Substitutions in a nanobody against a bacterial DUF2442 protein

The target is a bacterial DUF2442 domain-containing protein.

Target sequence, possibly a single domain: MSTSTHEAVALDVRIDEEIHVRLLDGRTVSAPLSWFPRLAAATPAQRADWRLIGRGEGIHWPQLDEDLSVAGLLAGR

Starting nanobody, numbered sequentially: QVQLVESGGGLVQAGGSLRLSCAASGRTFSDYAMGWFRQAPGKEREFVAAIKAFSGRTYYADSVKGRFTISRDNAKNTVYLQMNSLKPEDTAVYYCAAALSSRGNYTKPEGYAYWGQGTQVTVSS

A model of the two together, with the target as the first chain:
């Protein structure tokens, strides 16, 4: 159970050439947008339509049926 | 936090059917993709079936396609595995698992964060 100083819980996400996930513990974790082909091919409106899932353990884009796991991002998966 | 408990295992004659259930505790069940894996003695845990959160898209191992059906009921926090035309080769401990994302690779156990304790399925010839 990780509830210490380095909490891996997403607060929000922004997308440019990369996907950038801001975490509750102050870190920002970034990954190549190419890891998420549906996001890479999506419109700005589709990319902006995201929701936190698992109380911040992940992010879901409903229009794309695309998901992101914070733990997965940190592990390089 | 998700806790998973499997049930519905047992002894069944070849050609028969069983329905496994996996009850999830926790209030974010609908956010998780759910999977079934199985493990026979002396073998590695192998993928059986998965169902995505939200879209409900399903994935099956080749060895069970056409015989097994995964489904979910978010209102009951439960995922099911309907197993038809059972064969002795299907004998294993069946595990329920939950994941938020595998970037489309739901066949690997490493993508699943939460696991049940397993339920035994034994298919007699």
């Amino acid at each position: 159970m990780s509830t210490s100083t380095h909490e891996a819980v997403a607060l929000d996400v922004r997308i440019d050439e990369e996907i950038h996930v801001r975490l509750l513990d102050g870190r920002t974790v970034s990954a190549p947008l190419s890891w998420f082909p549906r996001l890479a091919a999506a419109t700005p409106a589709q990319r902006a339509d995201w929701r936190l899932i698992g109380r911040g353990e992940g992010i879901h884009w409903p229009q794309l049926d695309e998901d992101l796991s914070v733990a997965g991002l940190l592990a390089g998966r | 936090q998700v806790q998973l408990v499997e049930s519905g295992g047992g002894l069944v004659q070849a050609g028969g059917s069983l329905r496994l259930s996996c009850a999830a505790s926790g209030r974010t069940f609908s956010d998780y993709a759910m999977g079934w894996f199985r493990q026979a003695p002396g073998k590695e845990r192998e993928f059986v079936a998965a169902i995505k959160a939200f879209s409900g898209r399903t994935y099956y191992a080749d060895s069970v396609k056409g015989r097994f059906t995964i489904s979910r009921d978010n209102a009951k926090n439960t995922v099911y595995l309907q197993m038809n035309s059972l064969k002795p080769e299907d004998t294993a401990v069946y595990y329920c698992a939950a994941a938020l994302s595998s970037r489309g690779n739901y066949t690997k156990p490493e993508g699943y964060a939460y696991w049940g304790q397993g339920t035994q399925v034994t298919v007699s010839s």

Every structure and every change in binding described here comes from computation, and none has been checked by experiment.

1. What does A99G/L100F do in the nanobody's CDR3? Result: The predicted effect is positive, and this becomes the working design. L100 lies against target I53, G54 and E57, whereas F100 covers I53, E57, G58, D67 and S69. Position 99 makes no lasting contact either way. The broader ring plausibly fits these strands better, though the two substitutions are not tested separately.

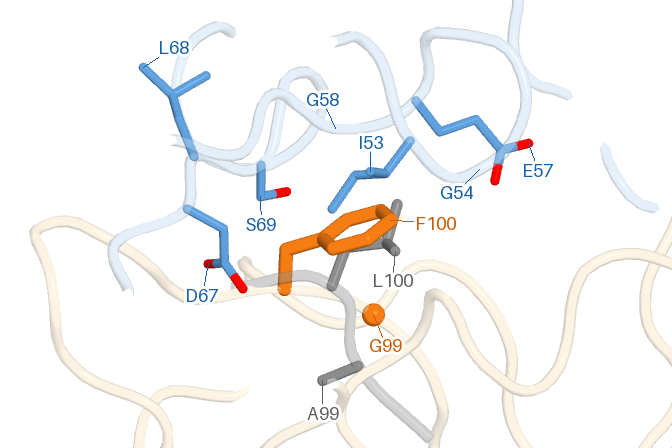
L100F and A99G near target I53, E57, G58, D67 and S69, with old side chains gray, new ones orange and target residues blue. Throughout, dashed lines are the polar contacts of just the one model drawn; the description keeps to bonds found in a majority of the models.

2. How does Y32I/G104F, spanning CDR1 and CDR3, fare? Result: Computed binding goes down sharply. In the working design, Y32 touches target G54 and hydrogen-bonds to E57, while binder G104 grazes target E66. The variant cannot be placed reliably on the target, so its contacts offer no explanation.

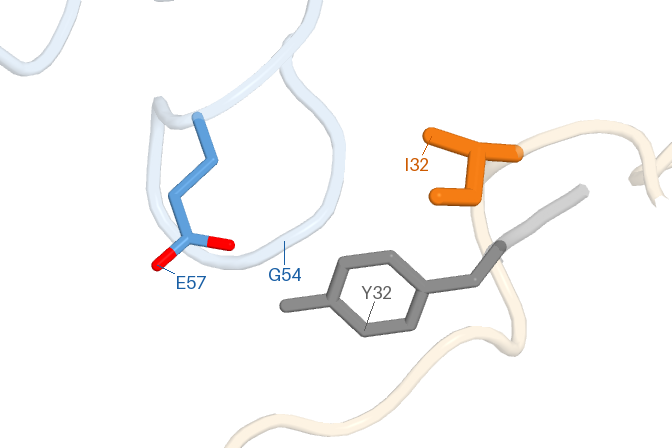
Y32I beside target G54 and E57.

3. What if F54Y adds a hydroxyl in CDR2? Result: It is predicted to be neutral, and F54 stays. Both rings rest on target I53 and H60, suggesting that the hydroxyl adds little.

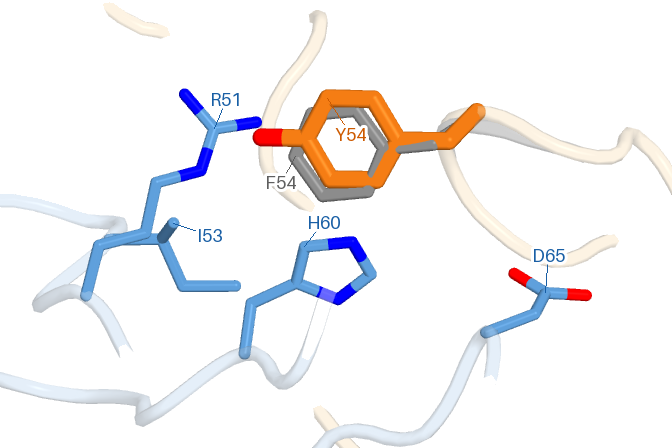
F54Y with target R51, I53, H60 and D65.

4. What comes of S55T/R103P? Result: It scores below the working design. In CDR2, T55 keeps serine's hydrogen bond to target D65 and adds packing. In CDR3, R103 lies against target W35 and R77 and bonds to the G76 backbone, whereas proline reaches only F36. Losing arginine's reach may matter, but either substitution could be responsible.

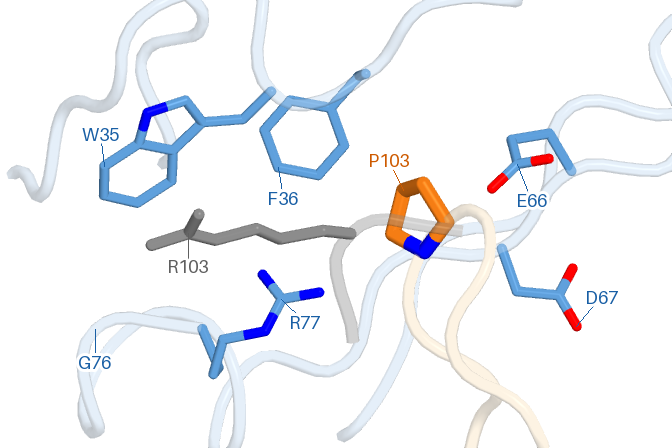
R103P among target W35, F36, G76 and R77.

5. What does Y32G do alone? Result: The design is much less likely to bind, by the model. Glycine gives up tyrosine's contact with target G54 and its hydrogen bond to E57, and binder F100 and S101 lose contacts with target D67. A side chain at 32 may therefore also help position CDR3.

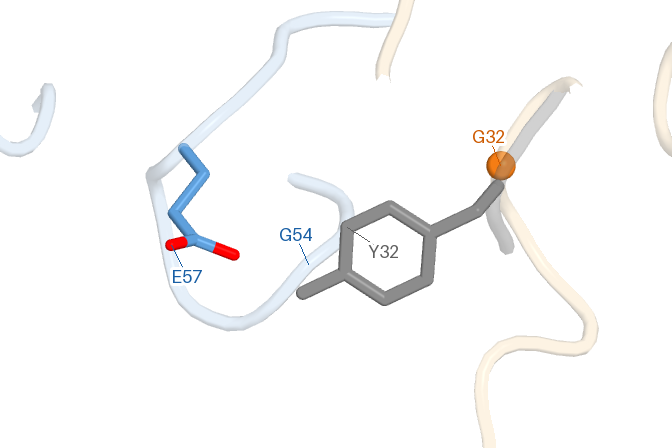
Y32G next to target G54 and E57.

6. How does S55T/F100P compare? Result: The predicted effect is negative. T55 again bonds to target D65. Proline retains the ring's contacts with target I53, E57 and G58 but not D67 or S69, and neighboring binder S101 loses its hydrogen bonds to D67. A poorer CDR3 fit is plausible, although T55 may contribute.

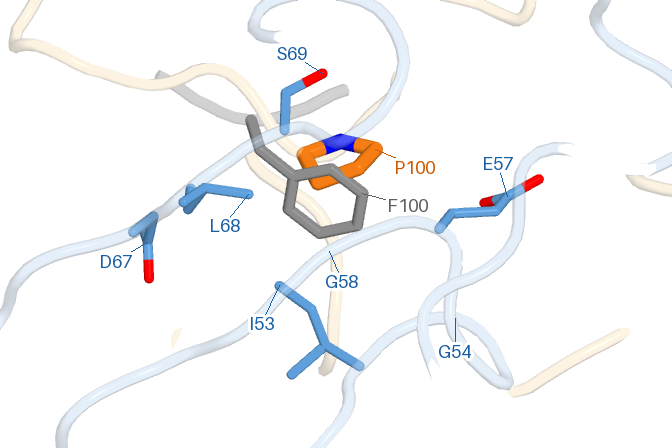
F100P with target I53, E57, G58, D67 and S69.

7. What happens with Y32V/S101M? Result: Computed binding is about unchanged, and neither substitution is kept. Valine loses tyrosine's contacts with target G54 and E57. Methionine only brushes target D67 and S69, where S101 forms hydrogen bonds. New packing by binder F100, S102 and R103 may compensate, and the lost bonds appear dispensable in this combination.

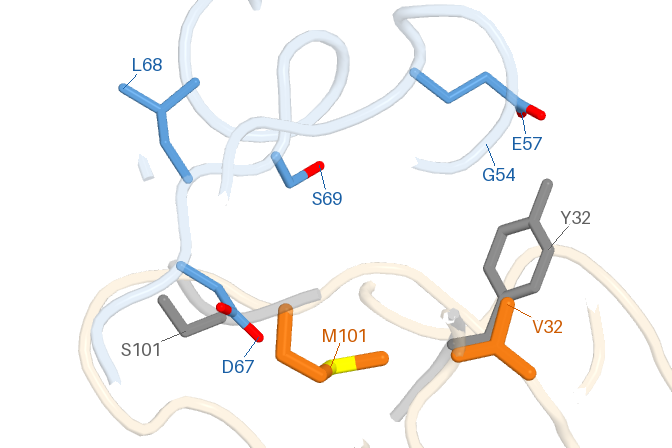
S101M and Y32V near target G54, E57, D67 and S69.

8. What is the effect of D31G in CDR1? Result: It is predicted to be deleterious. D31 sits against target I53 and G54 and hydrogen-bonds to the G54 backbone, while glycine scarcely reaches I53. Aspartate probably helps secure CDR1 where this target strand turns into a loop.

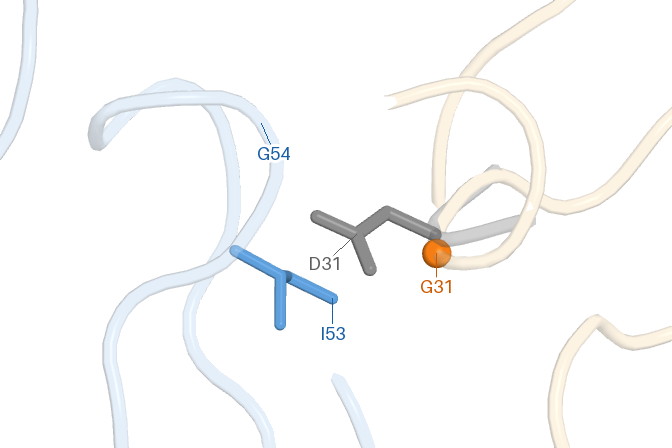
D31G beside target I53 and G54.

9. Where does the CDR2 pair F54L/R57K land? Result: It scores about level with the working design and is not adopted. Leucine keeps the ring's contact with target H60 but loses I53. Binder K57, like the arginine it replaces, leaves a positive charge near target R38, so any repulsion presumably remains.

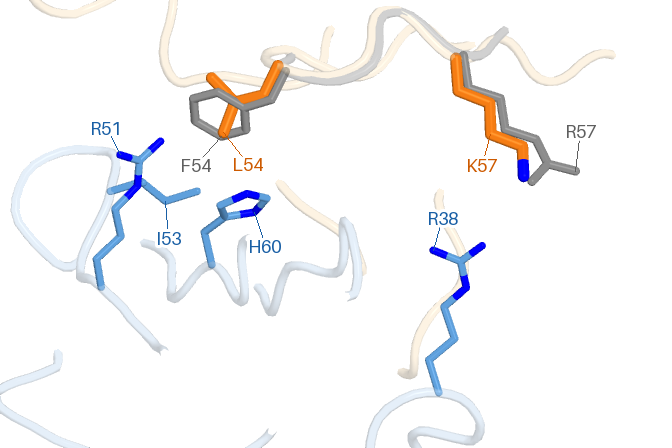
F54L and R57K with target R38, I53 and H60.

10. What does S101P do in CDR3? Result: Computed binding goes up, and P101 joins the working design. S101's hydrogen bonds to target D67 and S69 disappear, and proline makes no steady contact itself. Elsewhere, binder T28, F100 and R103 gain packing against target R55, G54 and F36, respectively. Proline restricts the backbone and may favor a useful loop shape, but its own contacts do not explain the gain.

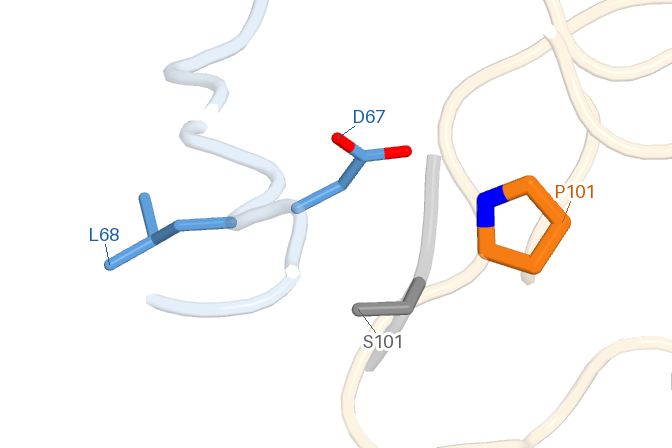
S101P near target D67 and L68.

11. What if F54L/F100L replaces both rings with leucine? Result: The predicted effect is strongly negative. L54 holds on to target R51 and H60 but loses I53. L100 stops packing against target G54, G58 and S69, despite a new backbone hydrogen bond to S69. Reduced coverage is a likely cause, though F54L is tolerated in design 9 and the cost cannot be divided between the two.

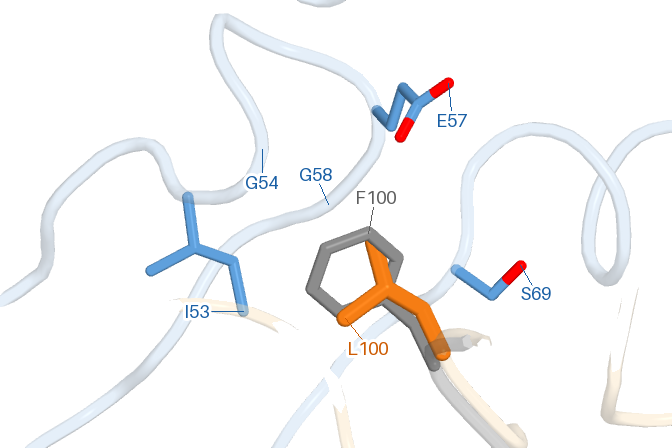
F100L with target I53, G54, E57, G58 and S69.

12. How does Y32D/F100L perform? Result: This design is less likely to bind, by the model. D32 loses tyrosine's hydrogen bond to target E57, an acidic partner ill suited to aspartate, and binder Y114 loses its hold on E57 too. Of the phenylalanine's packing partners, L100 keeps only E57. Either substitution could account for the decline.

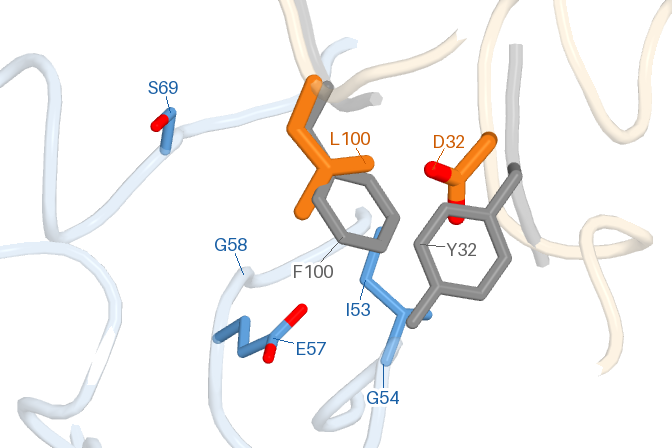
F100L and Y32D around target I53, G54, E57 and S69.

13. What follows from Y32F/F54H? Result: Computed binding goes down. Without the hydroxyl, F32 cannot hydrogen-bond to target E57. H54 stays against target H60 and trades packing on R51 for a hydrogen bond, but loses I53. Both positions remain aromatic, so rings alone seem insufficient.

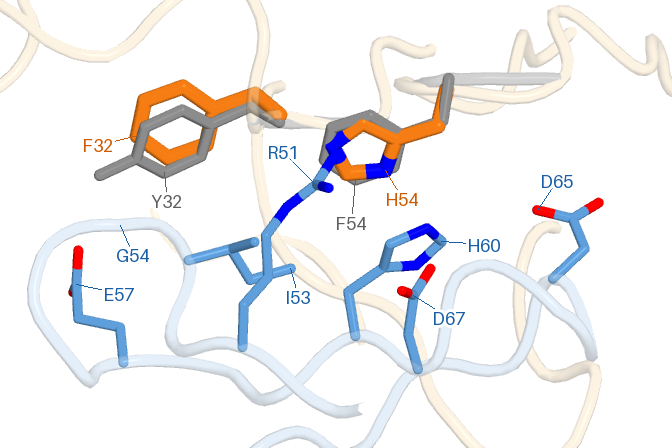
F54H and Y32F with target R51, I53, E57 and H60.

14. What about the adjacent substitutions F54L/S55T? Result: The design scores far below the working design. Leucine keeps target H60 but loses R51 and I53, and threonine touches target D65 without serine's hydrogen bond. Weakening two neighboring contacts may loosen CDR2. All three designs containing T55 fare worse, though none tests it alone.

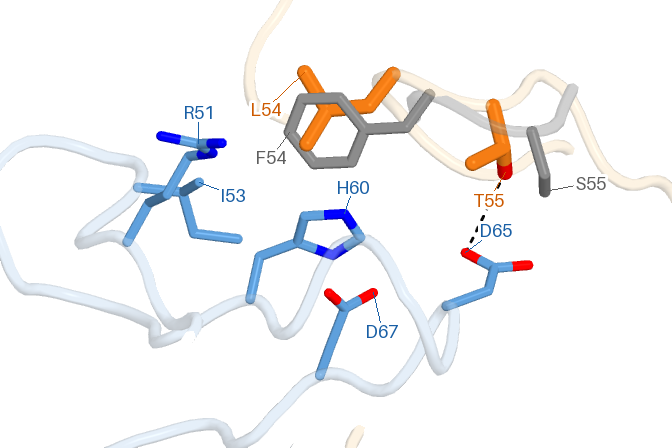
F54L and S55T near target R51, I53, H60 and D65.

15. What does K52R/A113D do across CDR2 and CDR3? Result: It is predicted to be beneficial, and both substitutions enter the working design. R52 keeps lysine's salt bridge to target D65 and hydrogen bond to its backbone, adding packing there and a bridge to D67. Where A113 has no steady contact, D113 hydrogen-bonds to target S69 and pairs with R77. The pose shifts, moving binder R103 from target W35 and F36 toward R38 and E66. Better charge matching probably helps, but neither substitution can be credited alone.

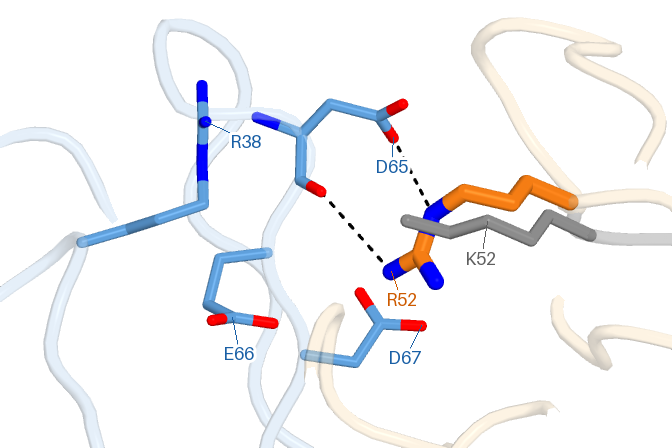
K52R among target R38, D65, E66 and D67.

16. How does R27D/P101N fare? Result: The predicted effect is negative. In CDR1, R27 lies against the like-charged target R55, and D27 forms a salt bridge there instead. N101, like proline, only skims target E66 and D67, while binder R103 loses its R38 contact and backbone bond to E66. Losing proline's rigidity or arginine's packing may outweigh the new charge pair.

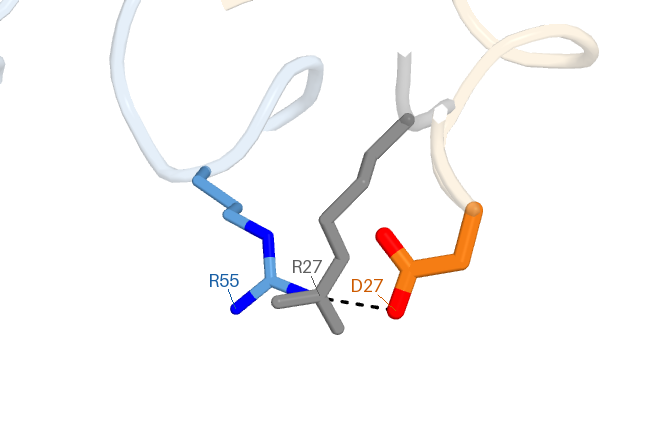
R27D beside target R55.

17. What happens with D31Y/S102G? Result: By the model, binding becomes much less likely. The pair replaces the aspartate contacting target I53 and G54 with a bulky ring, and removes a CDR3 side chain that grazes target E66 and D67. No dependable pose emerges, leaving the cause uncertain.

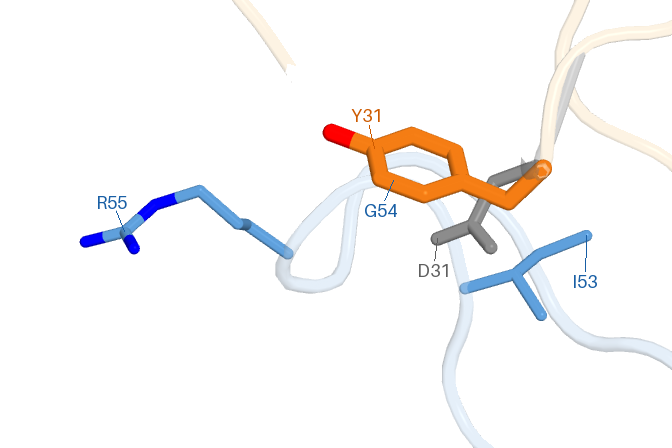
D31Y, laid onto the earlier design's pose, with target I53, G54 and R55.

18. What does enlarging the ring with F100W do? Result: It is predicted to be strongly deleterious. Tryptophan keeps all of phenylalanine's partners and adds target D67, but binder Y32 loses its hydrogen bond to target E57, and binder R103 its packing against E66. The larger ring may disturb the surrounding fit.

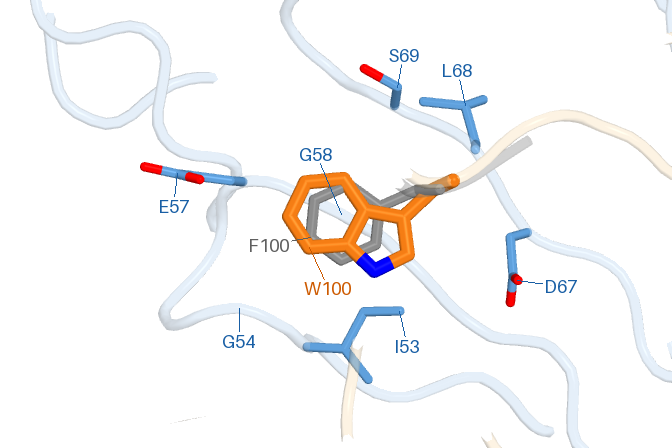
F100W with target I53, G54, E57, G58, D67 and S69.

The best design overall is design 15, which carries K52R/A99G/L100F/S101P/A113D. Its predicted binding is far better than that of the starting nanobody, and its interface is modelled with confidence.

Final sequence: QVQLVESGGGLVQAGGSLRLSCAASGRTFSDYAMGWFRQAPGKEREFVAAIRAFSGRTYYADSVKGRFTISRDNAKNTVYLQMNSLKPEDTAVYYCAAGFPSRGNYTKPEGYDYWGQGTQVTVSS

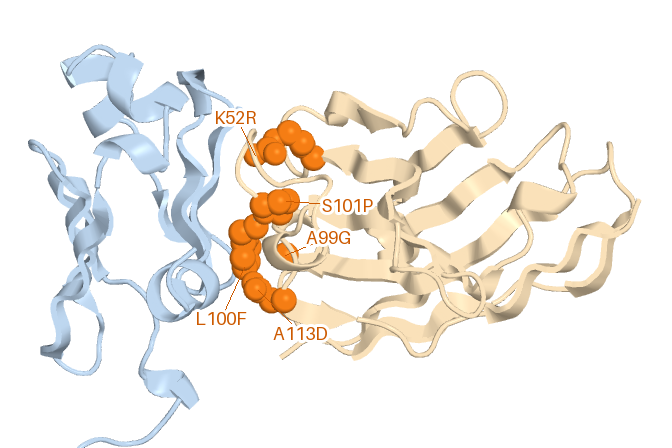
The whole final complex, with the target pale blue, the binder pale orange and side chains that differ from the start as orange spheres.

Against this target, the predictions favor phenylalanine at binder position 100, spread over target I53, G54, E57, G58 and S69, with proline beside it at 101. They also favor R52 and D113, tested together, which pair with target D65 and D67 and with target R77, respectively. In CDR1, D31 holds the target's G54 backbone, and Y32 joins binder Y114 in bonding to target E57, although valine at 32 is tolerated alongside M101. In CDR2, phenylalanine or tyrosine at 54 suits target I53 and H60, with serine at 55 bonding to target D65.

The predictions argue directly against glycine at binder positions 31 or 32 and tryptophan at 100. Evidence from paired substitutions also counsels against leucine or proline at 100 and threonine at 55.